# Reading a two-helix minibinder against an RNA polymerase target

The target was an RNA polymerase sequence from Cytophagia, possibly only one domain of the protein: MYEKYFEQVFRTVFNRVQDFELAAEITSESFGKALVNIEKFKYKGYPFSAWLTRVAINCCYDYFRAQKKSRTVSLEKYATHDLAFEVELEESDKELWLALLPEALGKLKPRELELVELRFFEGKSFAEIAYILDITEGNAKTRTYRVLKRMKKHFKRTVR

The binder was a 91-residue minibinder, and this starting design served as the first baseline: KKKKKKKKRKKLKKILELLEKSLDKQKEKFKKNNDEFISDFKKSNDDGDDIDDIDDIKEIFDLIVLFMENKFRKAIKKGLKKLEKKLKKEK

Here is the predicted structure of the unmutated complex.
């Protein structure tokens, strides 16, 4: 049981900090906090895996605040040329959208970036995301749709 | 002391290898999640003038997944390379 959840939490943390030693430290901290508070969680009826994800994300944000760092800066500088070649998108409208994506993701508010990552990369349902981010399920859906529509508008205007 | 550090690094290397191996499984999960997301989006926007939006939203969805997977995989490979270098030095 611990090893199953360790991989889940480590993956969540590593996706955000991108450093394996730091991710191991924050993962251990997350489990420490979870164990201290596990009795409070059990009586509230939330999914355990979603609660662990919430604890882990909060630990990551505590780290970024303490270091006075922004998560989005590294996204804006990400080069996509090699990726476009590798997946055979060269010389297509999709290549241009892919090239614009790092900047678009880097301009998202922190909550908007978490919505996108939780839904599309971590595969969480909107119900799980609602709990993790402390918002309603409808709000999670509406905001996610709005982010995608905003990106579409930007990509179509720029590519022209 | 050196043995303990080396043991921890070997454990982290194994975790990173497991994460790399699991990315293909995650791709299939995201394909299912994508289909579910698009179906729900269609139900919310069935008034005809959003047909181009649906195809474009699907494309953006796929690009986000592609980008984030690539970024995550590069971070794993970078970590593995760094760990392998440290393990060779520590003998």

The site on the target was mostly helical. Phe6, Phe10, Phe14 and Phe20 formed a greasy patch, with Glu7, Arg11 and Glu21 close by. Leu101, Pro102 and Leu105 helped line a pocket, while Phe120, Phe121 and Tyr145 offered aromatic surface. Lys94, Lys149, Lys152 and Lys156 gave one edge a positive charge. The binder met all this with two long helices joined by a loop.

Structures and binding effects here were computed, not measured, so experiments might disagree. Each variant was built on the baseline, and replaced it only if predicted to bind better.

## The leucine pocket, Lys152 and the Arg11 region

The p.Leu16Ile/p.Asp40Glu/p.Phe67Asp variant, set against the baseline, was predicted to be a weaker binder of the target. On helix 2, Phe67 had filled the target pocket made by Leu75, Tyr78, Thr80, Leu101, Pro102 and Leu105; Asp67 touched only Leu83. A charged side chain probably suits that greasy pocket poorly. On helix 1, residue 16 moved from target Phe10 and Phe14 to Phe20, and residue 40 made only faint contacts either way. The whole pose shifted, so the loss could not be pinned on one mutation.

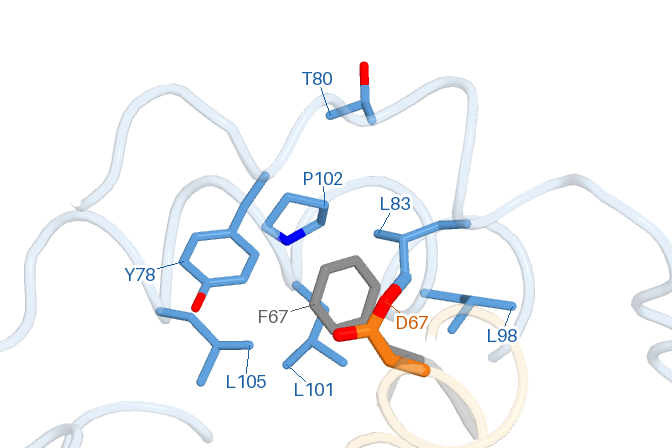
Close-up of p.Phe67Asp, with the old side chain in gray, the new one in orange, and target residues Tyr78, Thr80, Leu83, Leu98, Leu101, Pro102 and Leu105 in blue. Throughout, dashed lines are the polar contacts of just the one model drawn; some don't hold up in repeat predictions, and the text doesn't count them.

What p.Lys5Arg/p.Phe30Gly/p.Asp53Glu did, basically, was leave predicted binding about as it was. Residue 5, early in helix 1, had no steady target contact before or after. Gly30 gave up Phe30's packing on target Phe121. At the start of helix 2, Glu53 kept Asp53's salt bridge with target Lys152, presumably because the negative charge was retained.

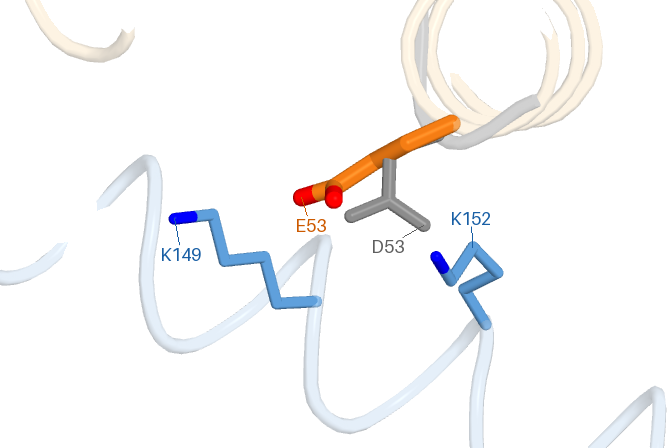
Close-up of p.Asp53Glu with target residues Lys149 and Lys152.

After p.Leu19Glu/p.Gln26Arg/p.Phe37Trp, the binder was predicted to hold on to the target more tightly than the baseline did. All three sat on helix 1. Leu19 had packed on target Glu7, Phe10 and Arg11; Glu19 formed a salt bridge with Arg11, though close to like-charged Glu7. Gln26 had hydrogen-bonded to Arg11; Arg26 paired with Glu7 instead, while lying near Arg11. Trp37 kept Phe37's packing on target Phe126, Tyr145 and Leu148 and added Lys141 and Thr144. Binder Asn34 also gained a hydrogen bond to target Arg119. The new opposite-charge pairs may have helped, but the mutations came together and share the credit. All three were carried forward into the new baseline.

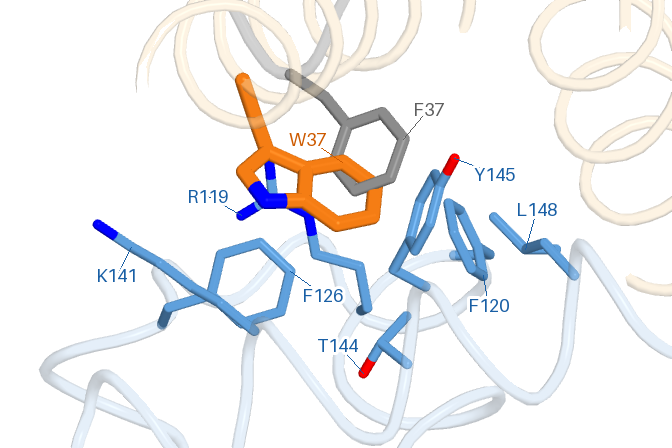
Close-up of p.Phe37Trp with target residues Arg119, Phe120, Phe126, Lys141, Thr144, Tyr145 and Leu148.

## Arg119, Tyr145 and the lysine edge

p.Phe30Leu/p.Asn34Ala/p.Asp56Ala, when placed in the baseline, shifted predicted binding to the target very unfavorably. Leu30 still packed on target Phe120 and Phe121, losing only Gly123. Ala34 lost Asn34's hydrogen bond to Arg119. On helix 2, Asp56 had packed on target Trp97 and Lys152 and paired with Lys156; Ala56 kept only Lys152. Alanine has no polar or charged group to replace those interactions, which probably mattered.

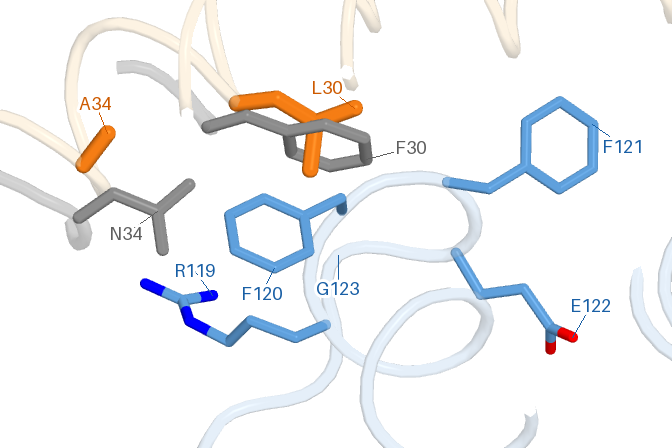
Close-up of p.Phe30Leu and p.Asn34Ala with target residues Arg119, Phe120, Phe121, Glu122 and Gly123.

The p.Lys42Glu/p.Asp52Arg/p.Glu59Lys variant, set against the baseline, was predicted to be a far weaker binder of the target. Near the end of helix 1, Lys42 had hydrogen-bonded to target Tyr145; Glu42 made no steady contact. Residue 52 had none before or after. On helix 2, Glu59 had formed a salt bridge with target Lys94. Lys59 found Glu91 instead, but still lay against Lys94, where like charges probably repelled.

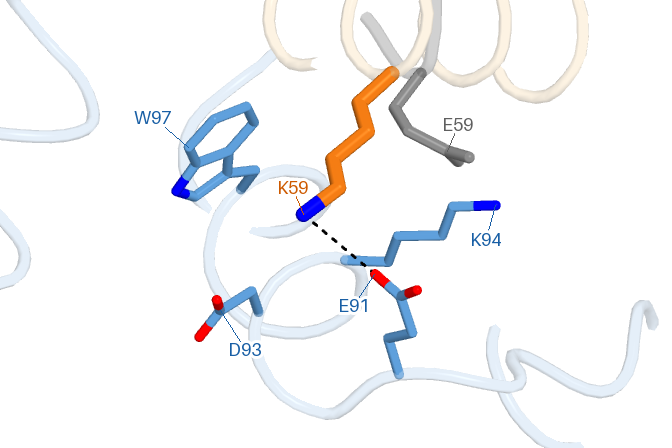
Close-up of p.Glu59Lys with target residues Glu91, Asp93, Lys94 and Trp97.

What p.Ile38Val/p.Asp50Glu/p.Ile76Trp did, basically, was sharply reduce predicted binding. On helix 1, Ile38 had packed on target Tyr145; Val38, being smaller, perhaps fell short of it. In the loop, residue 50 lost a faint touch on target Lys149. On helix 2, Trp76 reached target Phe10 and Phe14 as well as the Phe20 that Ile76 had covered. Those added contacts leave the size of the drop unexplained.

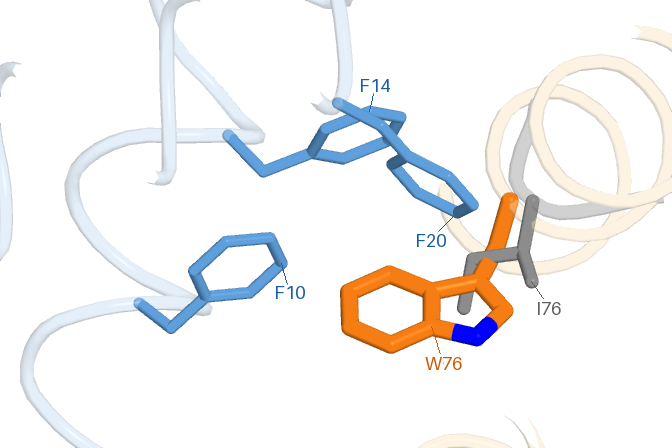
Close-up of p.Ile76Trp with target residues Phe10, Phe14 and Phe20.

After p.Asp56Ser/p.Ile57Lys/p.Glu69Asp, the binder was predicted to hold on to the target far more loosely than the baseline did. All three sat on helix 2. Asp56 had paired with target Lys156, Ile57 had packed on Leu148 and Lys149, and Glu69 had paired with Arg11. The model could not place this variant reliably, so no new contacts could be read. Putting Lys57 beside the target's lysines probably added repulsion.

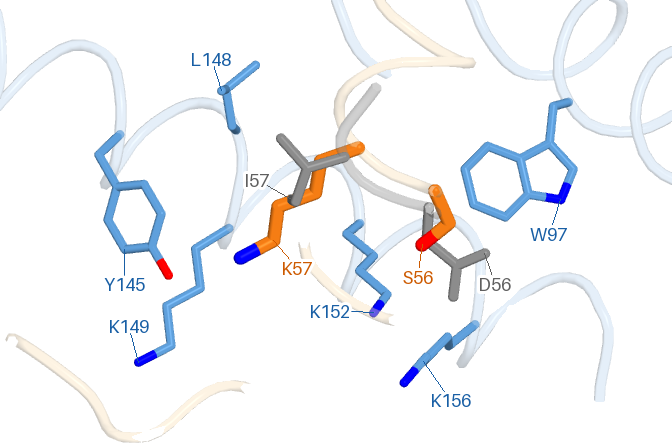
Close-up of p.Ile57Lys and p.Asp56Ser with target residues Trp97, Tyr145, Leu148, Lys149, Lys152 and Lys156.

p.Lys42Phe/p.Asp56Gln/p.Phe67Gln, when placed in the baseline, shifted predicted binding to the target strongly for the worse. Before the change, Lys42 hydrogen-bonded to target Tyr145, Asp56 paired with Lys156, and Phe67 filled the pocket around Leu101, Pro102 and Leu105. Again the modelled placement was too uncertain to show what replaced them. Polar glutamine is probably a poor match for that greasy pocket.

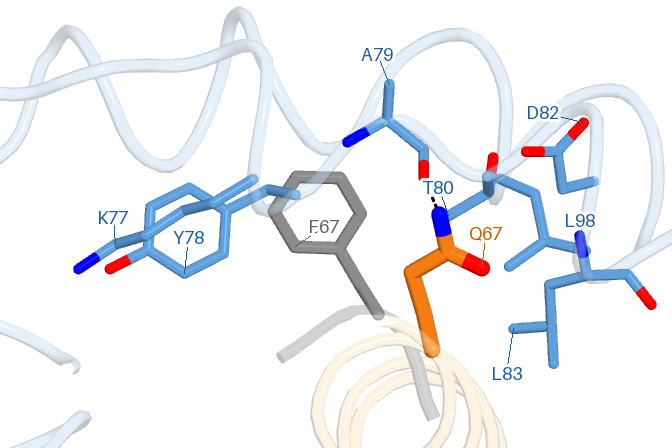
Close-up of p.Phe67Gln with target residues Lys77, Tyr78, Ala79, Thr80, Asp82, Leu83 and Leu98.

The p.Lys8Pro/p.Asn34Tyr/p.Asp50Tyr variant, set against the baseline, was predicted to be a much weaker binder of the target. Lys8, near the start of helix 1, had formed a salt bridge with target Glu21, which uncharged proline could not replace. Tyr34 lost Asn34's contacts with target Arg119 and Phe120, and Tyr50 lost the loop's light touch on Lys149. The loss of the charge pair probably contributed, alongside the other changes.

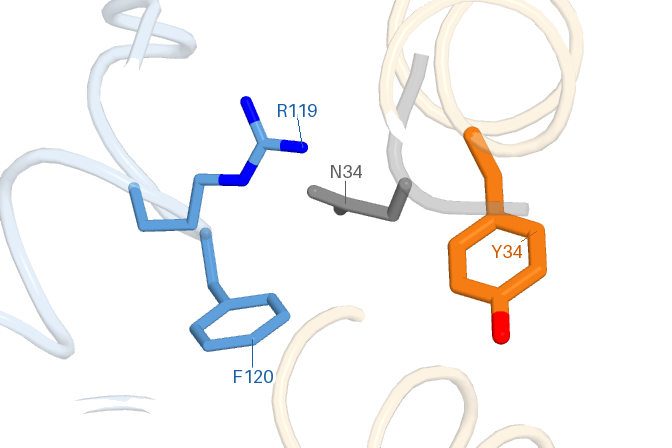
Close-up of p.Asn34Tyr with target residues Arg119 and Phe120.

## The aromatic surface and the charged flanks

What p.Phe30His/p.Ile38Arg/p.Asn70Asp did, basically, was reduce predicted binding. On helix 1, His30 exchanged Phe30's packing on target Phe120, Phe121 and Gly123 for a hydrogen bond to the backbone of Phe120. Arg38 lost Ile38's contact with target Tyr145, and on helix 2 Asp70 lost Asn70's packing on Leu83. One new hydrogen bond probably did not repay so much lost packing.

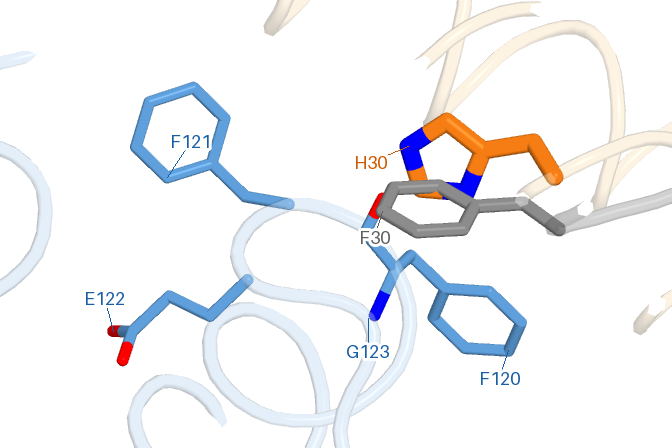
Close-up of p.Phe30His with target residues Phe120, Phe121, Glu122 and Gly123.

After p.Phe41Leu/p.Glu69Asp/p.Arg73Leu, the binder was predicted to hold on to the target more loosely than the baseline did. On helix 1, Phe41 had packed on target Lys141, Thr142 and Tyr145; Leu41 kept only Tyr145. On helix 2, Asp69 preserved the salt bridge with target Arg11, but Leu73 lost Arg73's pairing with Glu86. Leucine has no charge to offer there, a likely part of the loss.

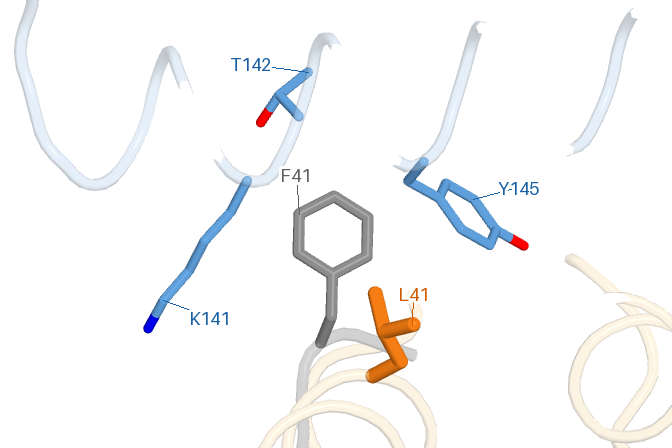
Close-up of p.Phe41Leu with target residues Lys141, Thr142 and Tyr145.

p.Leu12Gln/p.Arg26Lys/p.Lys74Glu, when placed in the baseline, shifted predicted binding to the target heavily downward. On helix 1, Leu12 had packed on target Phe20 and Arg26 had paired with Glu7; on helix 2, Lys74 had only grazed Ala79. No dependable pose emerged, so the new contacts are unknown. Lys26 kept its positive charge, whereas polar Gln12 was probably a poorer partner for Phe20.

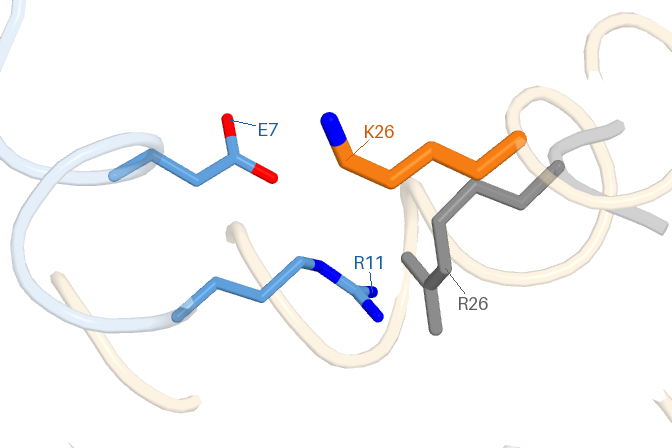
Close-up of p.Arg26Lys with target residues Glu7 and Arg11.

The p.Trp37Phe/p.Phe41Leu/p.Ile76Val variant, set against the baseline, was predicted to be a roughly equivalent binder of the target. Phe37 kept target Phe126, Thr144 and Tyr145 but lost Lys141 and Leu148. Leu41 kept only Tyr145, and Val76 stayed on Phe20. Binder Asn34 lost Arg119, while Asn33 gained a hydrogen bond to the backbone of target Gly123. Residue 37 remained aromatic, which may be what matters most there.

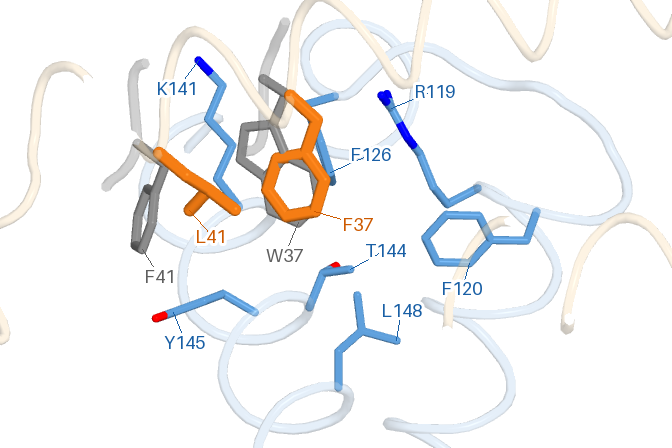
Close-up of p.Trp37Phe and p.Phe41Leu with target residues Arg119, Phe120, Phe126, Lys141, Thr144, Tyr145 and Leu148.

## From the phenylalanine patch to Arg11

What p.Ile15Thr/p.Phe30Gly/p.Trp37Phe did, basically, was greatly reduce predicted binding. All three sat on helix 1. Thr15 still packed on target Phe10 and added Phe6, and Phe37 packed broadly from Arg119 to Leu148. Gly30, however, lost Phe30's contacts with Phe120, Phe121 and Gly123. Glycine has no side chain to pack there, a possible contributor, but the contacts do not account for so large a fall.

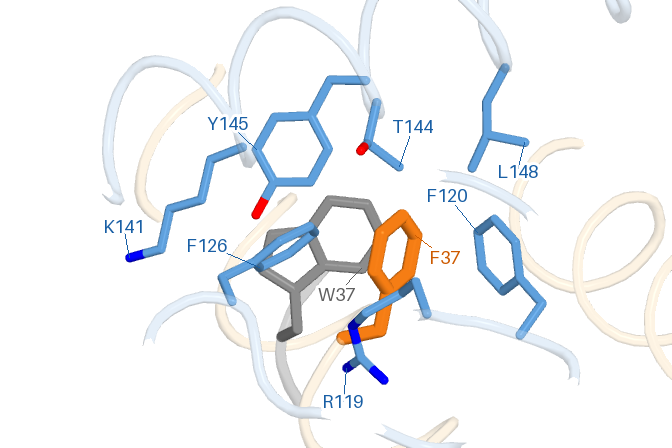
Close-up of p.Trp37Phe with target residues Arg119, Phe120, Phe126, Lys141, Thr144, Tyr145 and Leu148.

After p.Lys8Gly/p.Asn34Glu/p.Ala75Trp, the binder was predicted to hold on to the target far less tightly than the baseline did. Gly8 lost Lys8's salt bridge with target Glu21. Glu34 lost Asn34's contacts with Arg119 and Phe120, even though its charge was opposite to arginine's. On helix 2, Trp75 kept Ala75's packing on target Phe14 and added Gln18. That extra packing probably could not offset the lost polar contacts.

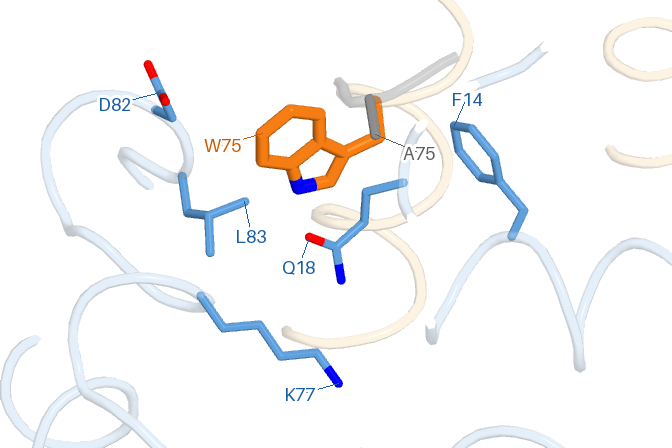
Close-up of p.Ala75Trp with target residues Phe14, Gln18, Lys77, Asp82 and Leu83.

p.Lys11Glu/p.Leu12Ala/p.Leu66Met, when placed in the baseline, unfavorably shifted predicted binding to the target. On helix 1, Glu11 only brushed target Tyr2 and Ala24, and Ala12 still reached Phe20. On helix 2, Met66 kept target Val87 and added Leu89 and Leu98. Small alanine probably covered Phe20 less well than leucine had.

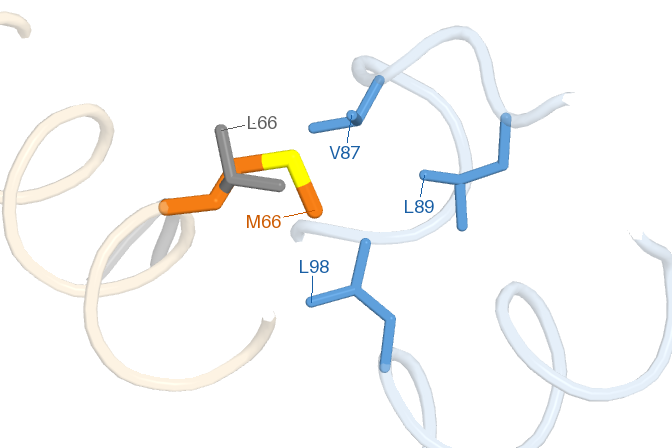
Close-up of p.Leu66Met with target residues Val87, Leu89 and Leu98.

The p.Leu18Ser/p.Phe61Met/p.Met68Glu variant, set against the baseline, was predicted to be a stronger binder of the target. On helix 1, Leu18 had barely met target Glu7; Ser18 hydrogen-bonded to it. On helix 2, Met61 held the same Phe120 and Leu148 as Phe61. Met68 had packed on target Leu105, Glu117 and Phe121; Glu68 kept Phe121 and formed a salt bridge with Arg11. That opposite-charge pairing plausibly helped, though no variant isolated it. All three mutations joined the baseline.

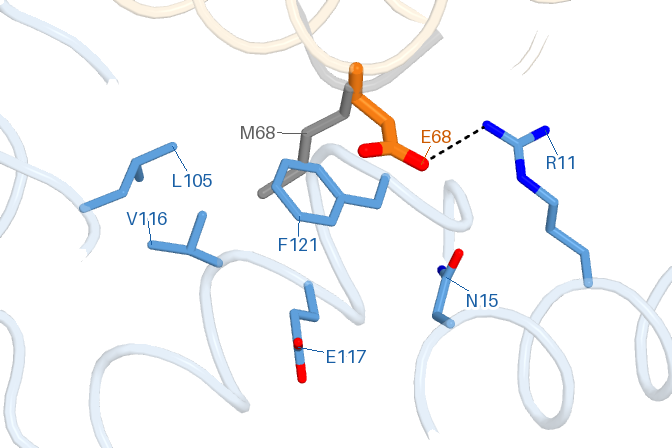
Close-up of p.Met68Glu with target residues Arg11, Asn15, Leu105, Val116, Glu117 and Phe121.

What p.Phe41Met/p.Val65Ile/p.Glu68Asp did, basically, was reduce predicted binding. Met41 lost target Thr142 but kept Lys141 and Tyr145. On helix 2, Ile65 packed on Phe120 just as Val65 had, and Asp68 kept both the Arg11 salt bridge and Phe121. Methionine is not aromatic, which may have weakened the fit at 41, but the contacts explain little here.

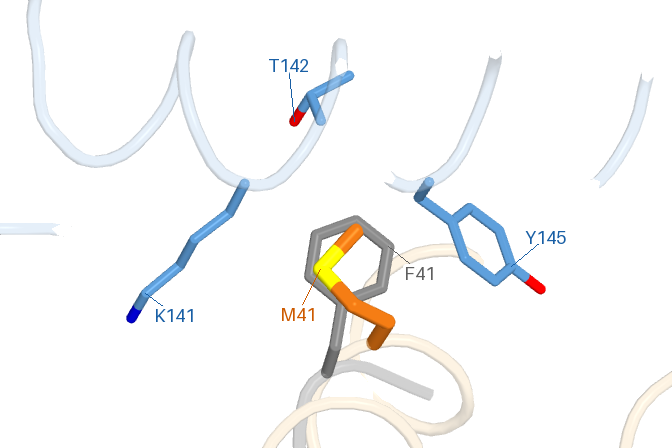
Close-up of p.Phe41Met with target residues Lys141, Thr142 and Tyr145.

## The final design

The last baseline was therefore the best design, predicted to bind far better than the start. It carried p.Leu18Ser/p.Leu19Glu/p.Gln26Arg/p.Phe37Trp/p.Phe61Met/p.Met68Glu: KKKKKKKKRKKLKKILESEEKSLDKRKEKFKKNNDEWISDFKKSNDDGDDIDDIDDIKEIMDLIVLFEENKFRKAIKKGLKKLEKKLKKEK

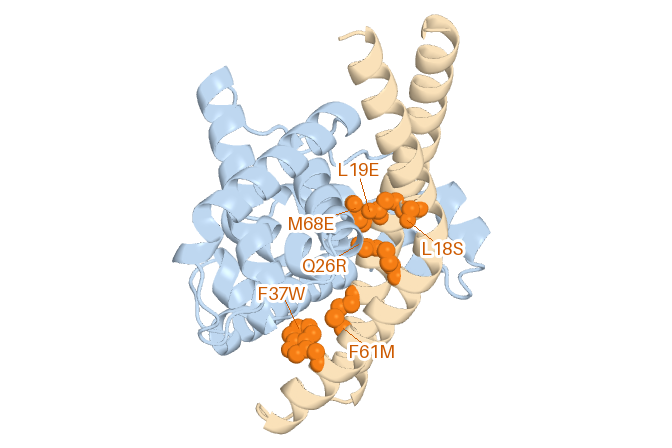
The whole final complex, with the target in pale blue, the binder in pale orange, and the side chains that differ from the start as orange spheres.

## What this target wants from a binder

The predictions favor a greasy core with well-placed charges around it. Phe67 belongs in the pocket around Leu101, Pro102 and Leu105; both polar or charged replacements came in losing variants. Leu12 suits Phe20, and Ile38 suits Tyr145. Position 37 seems to want an aromatic, tryptophan or phenylalanine, while Phe41 looks preferable to leucine or methionine, though leucine once came through level.

Along the lysine edge, acids are favored: Asp56 and Glu59, with either acid plausible at 53. An acid at 68 faces Arg11, and Asn34 is worth keeping for Arg119, since alanine, tyrosine and glutamate all came in much weaker predicted variants.

What to avoid is lysine facing that edge, polar groups in the pocket, and trust in bulk alone: tryptophan at 75 or 76 added contacts without a predicted gain. Position 30 stays unsettled, as glycine there appeared in both a level variant and a much weaker one. Because mutations always came in threes, these are leanings, not proofs.